User: The target is a cupin domain-containing protein from a Chloroflexota bacterium.

Target sequence: MSTPAPLPWWSWGRWPRPSSWTTFIRRCLRSLFSPQVGCLRMTMFTGIIPSGRAPLHAHPHEEIVYILAGGGRLWIEADPVGELRPGSVVFVPIGVRHTLENTGPVDMKVLGAFSPAGSPEAKV

Starting binder: EIDLEEVEIRIKKTKDSSTLRIRVTVDGQRIRMEGEKTKDGKSRLSVYTDNKEKTASASGKKKAIILRL

Predicted complex (target, then binder):
Amino acid sequence: MSTPAPLPWWSWGRWPRPSSWTTFIRRCLRSLFSPQVGCLRMTMFTGIIPSGRAPLHAHPHEEIVYILAGGGRLWIEADPVGELRPGSVVFVPIGVRHTLENTGPVDMKVLGAFSPAGSPEAKV
Amino acid sequence: EIDLEEVEIRIKKTKDSSTLRIRVTVDGQRIRMEGEKTKDGKSRLSVYTDNKEKTASASGKKKAIILRL
């Protein structure tokens, strides 16, 4: 199935940017506690994030992320708002567009939690 | 691979605030994270490791917090 030719987003494969948010989730995040295993009040996951900036996203969950290894940068919208290193903790309110960037040469490892429970793909 | 050995999650909710506490051991390091949100929009995030403790606060419902060790 081909993407429509006239839309700017259709050309995403020609940009130097990484894959879509759905692909990022599938490749980089692993669910630990979620509704699929009966955890109905929160979701916990781990992430192994390669070099580069993950796609900007927002979701209807508050999010806490602990940086286990590696380092990078938190982005809120188009603004880089803080440096991350092992031991850094980030809190992101519901609906805030954000992403993490791995600025180093090694994978950045994270522990994350959502409240309420659910998929990182959920729309705001 | 990330190795998780000990996981404890506690949620406490009152009419004035909610608190989430997570205690985990990750790759041999004990980590405790505590978040508190009051109904008036104030939030606090605390992180405790074996030899460090740091806390950060924010006012406003849409403020992200970064706590750096």

All structures and binding outcomes here are computed predictions, and none are measured.

Is the binder's L45F variant worse at binding than the starting design?

Expert: Yes, it is predicted to be worse. Binder Leu45, on strand 4, rests against target Ile64 and Val89. With phenylalanine the binder cannot be reliably placed, perhaps because the ring is too bulky there.

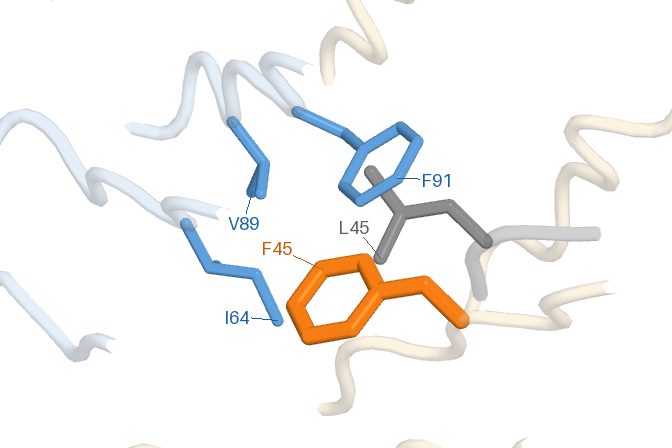
L45F near target Ile64, Val89 and Phe91, with the old side chain gray, the new one orange and target residues blue. Dashes in these pictures mark polar contacts in a single prediction; the text counts only contacts that most of the models share.

User: Verdict on L67R with L69K?

Expert: Predicted to be detrimental. Binder Leu67, on strand 6, forms a backbone hydrogen bond with target Val89, while terminal Leu69 grazes target Arg85 and Gly87. The variant has no dependable docking. Added positive charge may disturb this strand pairing, though neither mutation is isolated.

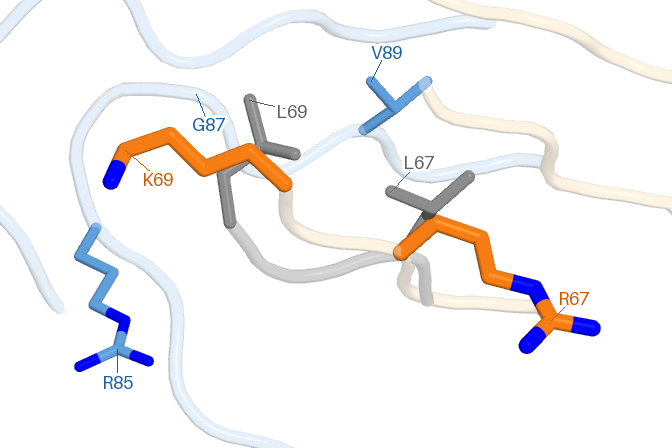
L67R and L69K near target Arg85, Gly87 and Val89.

User: Rate L20H with V26L as a modification.

Expert: Harmful, the prediction suggests. On binder strand 2, Leu20 has no consistent target contact and Val26 meets target Leu68. The variant's placement is uncertain, so the contacts cannot say whether histidine's polarity or leucine's bulk matters.

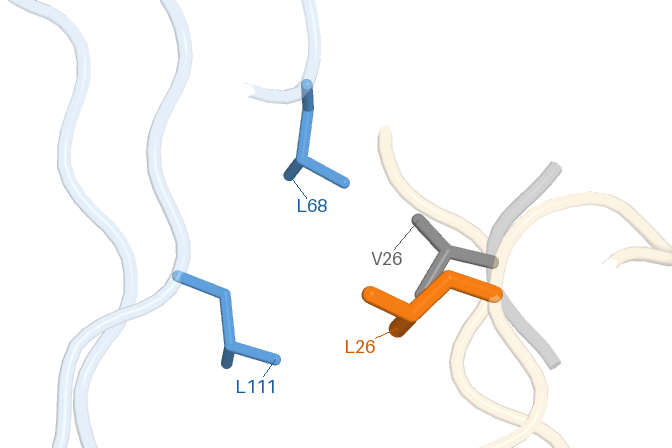
V26L near target Leu68 and Leu111.

User: Report the expected outcome of I9L with R68N.

Expert: Likely improved, making this the running best. On strand 1, binder Leu9 keeps isoleucine's contacts with target Met42 and Met44. On strand 6, Asn68 stays against target Arg85 but trades arginine's hydrogen bond to the target Glu83 backbone for one to Ser88. Binder Leu20 also gains target Met42 and Ile64, and binder Ile22 gains target Ala113. Removing a positive charge beside target Arg85 may help, but either mutation could be responsible.

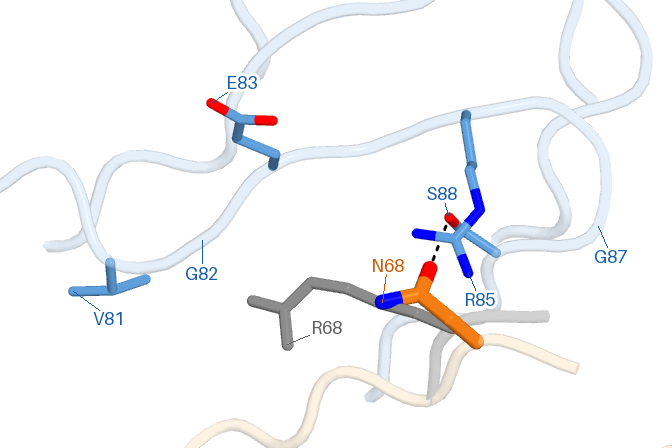
R68N near target Glu83, Arg85 and Ser88.

User: How does binding shift, if at all, with L9M, L67P and L69P?

Expert: Predicted binding shifts sharply downward, with no reliable bound arrangement. Binder Leu9 normally meets target Met42 and Met44, and binder Leu67 pairs with target Val89. Proline lacks a backbone amide hydrogen, so the prolines plausibly disrupt that pairing.

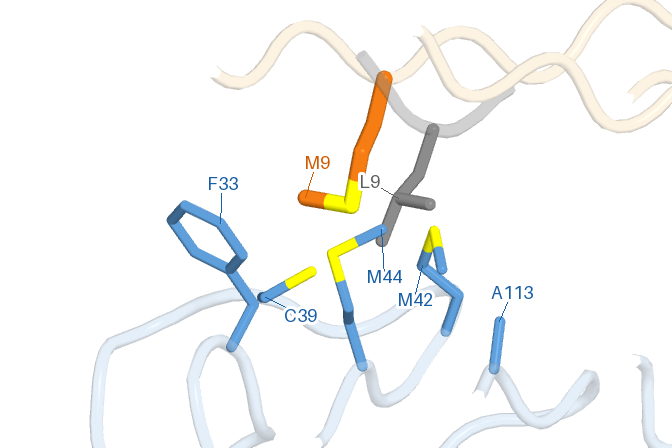
L9M near target Phe33, Met42 and Met44.

User: Is the I31F, I65Y and I66Q variant worse than the running best?

Expert: Yes, it is predicted to be far worse, and its docking is unresolved. In the running best, binder Ile31 touches target Tyr66, Ile65 pairs with target Phe91, and Ile66 lies against target Leu74, Val81, Gly82 and Leu84. Polar glutamine may suit that greasy patch poorly, or the new rings may crowd their neighbours.

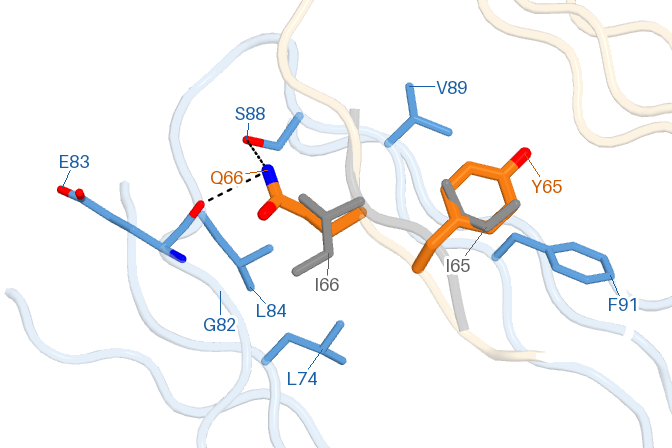
I66Q and I65Y near target Leu74, Leu84 and Phe91.

User: Verdict on I66K with L67K?

Expert: Strongly detrimental in the prediction, with no trustworthy placement. Lysines replace the binder residues that cover the target's Leu74 patch and pair with its Val89. Burying charge along this hydrophobic stretch is probably costly.

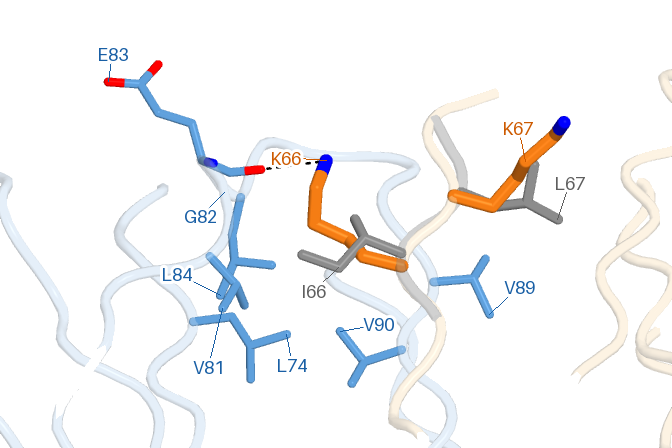
I66K and L67K near target Leu74, Leu84 and Val89.

User: Rate M33I as a modification.

Expert: Highly beneficial, by prediction, and it joins the running best. On strand 3, binder Ile33 touches the same target residues as methionine: Ile64, Tyr66 and Val89. Contacts elsewhere with target Ala113, Leu111 and Phe91 are lost, so contacts alone don't explain the gain. A stiffer, beta-branched side chain may steady the strand.

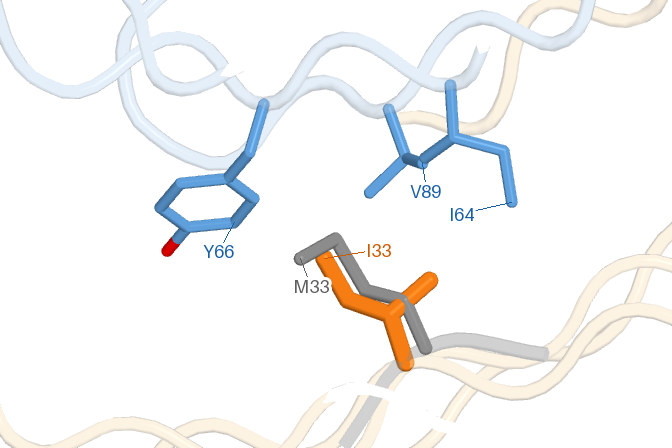
M33I near target Ile64, Tyr66 and Val89.

User: Report the expected outcome of S59G.

Expert: Likely impaired. Neither residue at this position on binder strand 5 has a lasting target contact. The interface offers no explanation, though flexible glycine may loosen the strand.

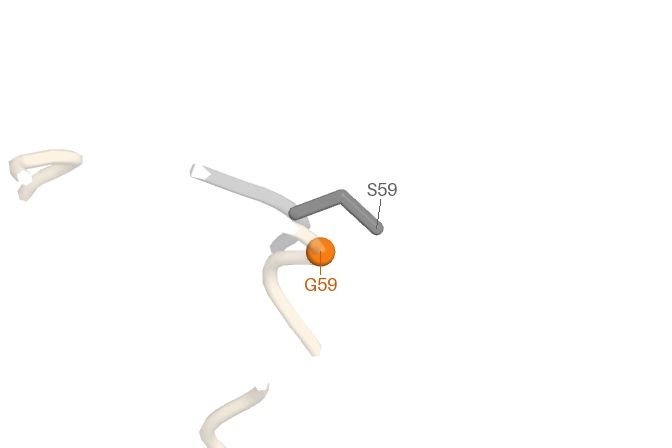
S59G, with no target residue close enough to draw.

User: How does binding shift with L9I, L20V and I65W?

Expert: Modelled binding drops steeply. Binder residue 9 leaves target Met42 and Met44 for Phe33, and the shorter Val20 loses target Ile64. Binder Trp65 still pairs with target Phe91, but binder Lys62 loses target Ile94 and Val96. Poorer packing around the methionines may contribute.

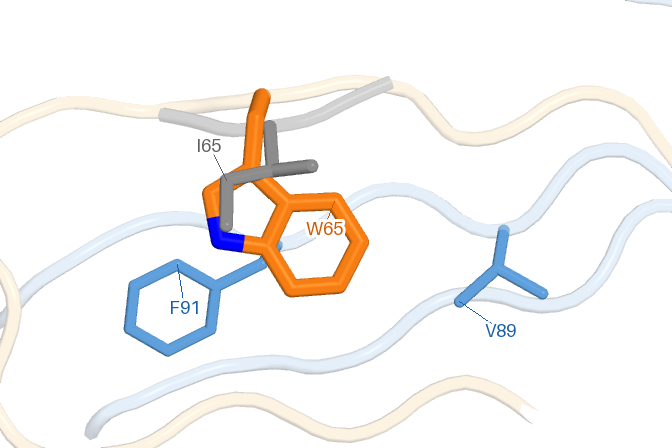
I65W near target Val89 and Phe91.

User: Is the I22W, K63V and N68H variant worse than the running best?

Expert: Yes, far worse by prediction, without a credible docking. Binder Ile22 and Lys63 only brush the target, while Asn68 hydrogen-bonds to target Ser88. Tryptophan may overfill the space by target Met44, Ile64 and Ala113, and histidine may not preserve that bond.

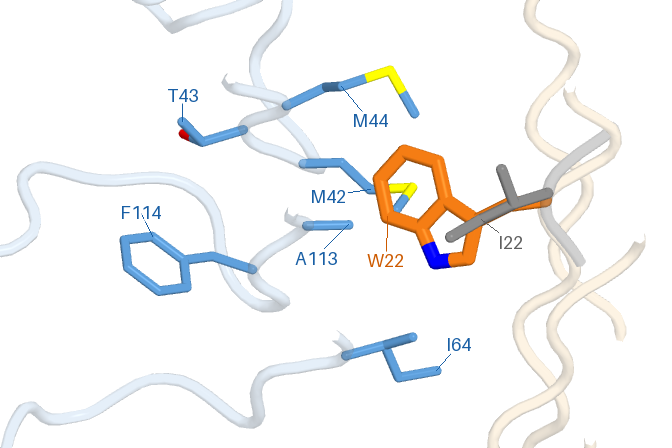
I22W, laid onto the earlier design's pose, near target Met44, Ile64 and Ala113.

User: Verdict on I2A, I65T and N68V?

Expert: Expected to be strongly detrimental, with the binder's position left uncertain. Binder Ile2, in a loop, covers target Thr46, Leu68 and Lys109, which alanine is probably too short to do. Threonine offers target Phe91 less hydrophobic surface, and valine's side chain cannot hydrogen-bond to target Ser88. Any of these could matter.

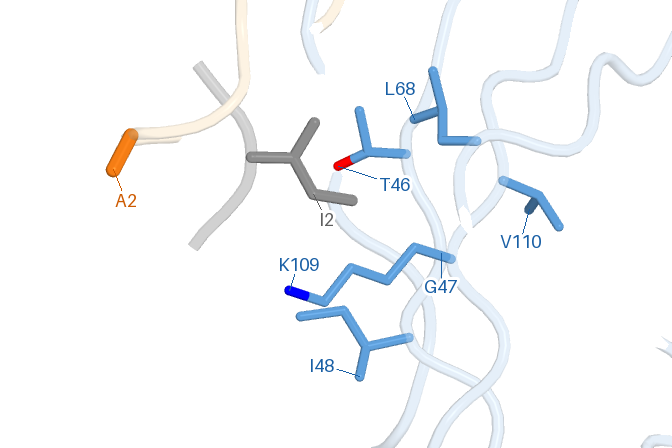
I2A, laid onto the earlier design's pose, near target Thr46, Leu68 and Lys109.

User: Rate V47A with A64H as a modification.

Expert: Beneficial, the prediction suggests, and both carry forward. Binder Ala47 gives up most of valine's contact with target Val89. In the loop before strand 6, His64 settles against target Leu74, Ile76 and Val81, whereas alanine only skims the surface. Binder Leu69 also gains a backbone hydrogen bond with target Gly87. These gains may outweigh the lost packing.

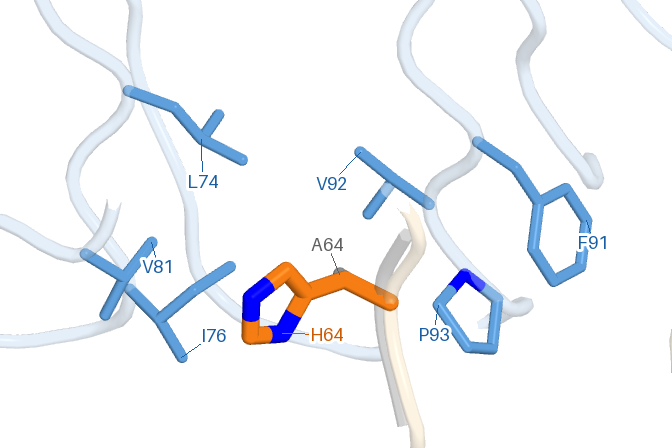
A64H near target Leu74, Ile76 and Val81.

User: Report the expected outcome of D3R, I11A and L20M.

Expert: Likely improved, giving a new running best. Where binder Leu20 touches only target Met42, methionine also reaches target Glu62, Ile64, Ala113, Phe114 and Ser115. Binder Ala11 retains target Arg41 and Met42, and residue 3 still has no regular partner. Target Glu62 exchanges a salt bridge with binder Lys37 for a hydrogen bond with binder Ser18. Methionine's flexible reach is a plausible cause, though it is not tested alone.

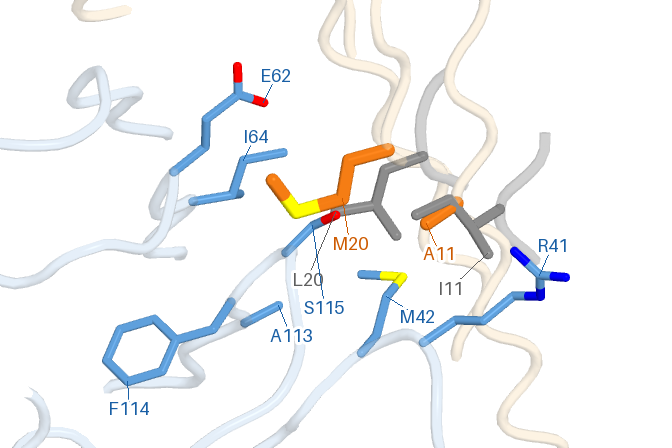
L20M and I11A near target Arg41, Met42, Glu62 and Ile64.

User: How does binding shift with K63L, I66M and L67N?

Expert: It is predicted to fall sharply. The backbone bond to target Phe91 passes from binder Ile65 to His64, and the one to target Val89 from binder residue 67 to Met66. Binder Asn67 now meets target Arg85 and Ser88, while Leu63 loses lysine's contact with target Val96. Strand 6 appears to slip by one residue, probably into a poorer fit.

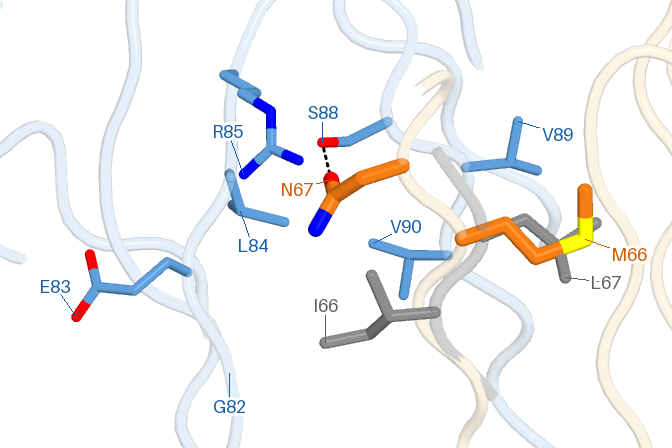
I66M and L67N near target Arg85, Ser88 and Val89.

User: Is the V7P, G35S and L67V variant worse than the running best?

Expert: No, it is predicted to be better, and all three are kept. Binder Val67 preserves the backbone bond with target Val89 and adds packing against it. On strand 3, Ser35 meets target Ile64 and Phe91, where glycine offers little. In a loop, Pro7 keeps target Phe33 but loses Met44. Valine's preference for strands and serine's extra bulk may both help.

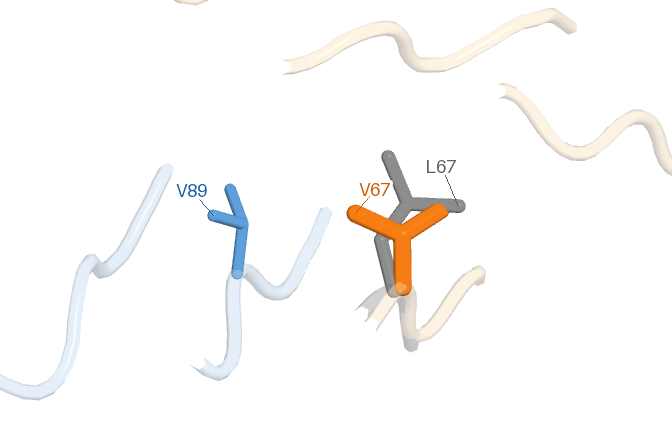
L67V beside target Val89.

User: Verdict on I31V with K37H?

Expert: Predicted to be about neutral, so the running best stays. On strand 3, binder Val31 still touches target Tyr66. Binder His37 leans on target Phe91, which lysine only grazes, without evident net benefit.

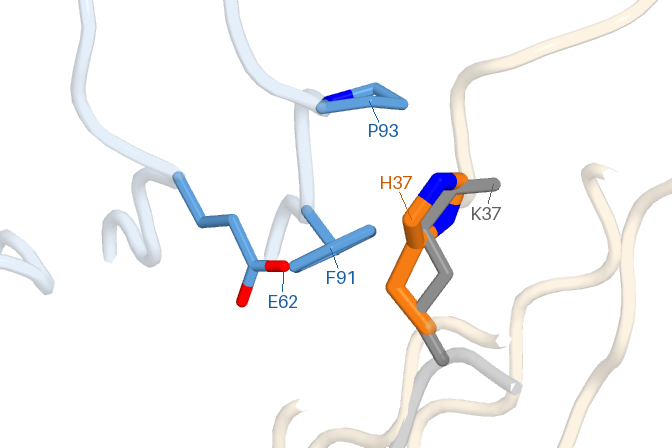
K37H near target Glu62, Phe91 and Pro93.

User: Rate L4W as a modification.

Expert: Very harmful, according to the prediction. Binder Leu4, in the first loop, sits against target Leu32 and Thr46. Tryptophan meets target Leu32 and Phe33 instead, and the binder moves. Binder Ile2 loses target Thr46 and Lys109, and binder Leu9 loses target Phe33, suggesting that the large ring displaces its neighbours.

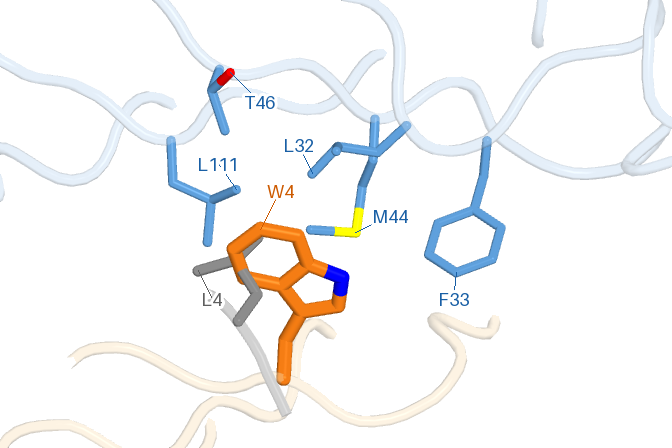
L4W near target Leu32, Phe33 and Thr46.

User: Which design is best overall, and what does this target want?

Expert: The best carries D3R, V7P, I9L, I11A, L20M, M33I, G35S, V47A, A64H, L67V and R68N. It is predicted to bind far better than the start, with a confidently modelled interface.

Final binder: EIRLEEPELRAKKTKDSSTMRIRVTVDGQRIRIESEKTKDGKSRLSAYTDNKEKTASASGKKKHIIVNL

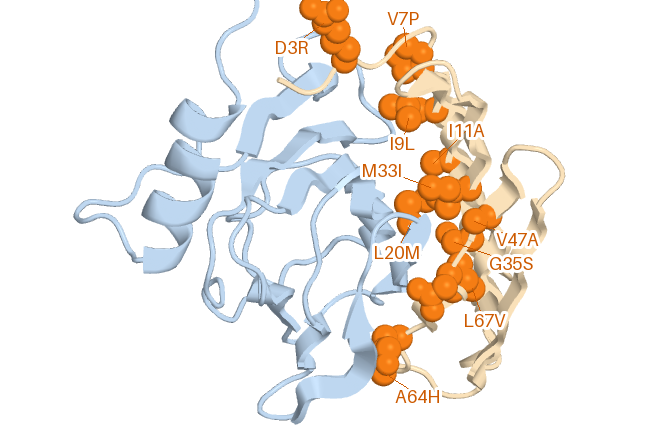
The final complex, with the target pale blue, the binder pale orange and changed side chains as orange spheres.

The predictions favor a binder strand whose residues 65, 67 and 69 pair through the backbone with target Phe91, Val89 and Gly87. Along it, they favor hydrophobic, beta-branched Ile65, Ile66 and Val67, flanked by His64 against the target's Leu74 patch and Asn68 bonding to target Ser88.

Across the binder's sheet, they favor moderately sized hydrophobic side chains: Leu9 and flexible Met20 by target Met42, Ile22 by target Ile64, and Ile33 and Leu45 by target Val89. Binder Ile2 and Leu4 cover the area around target Thr46. Among the gains, Ile33 has the clearest support, since the others arrive in combinations.

The predictions disfavor large rings at binder positions 4 and 45 and glycine at 59. Combined mutations also suggest avoiding tryptophan at 22 and charged, polar or proline residues within 65 to 67.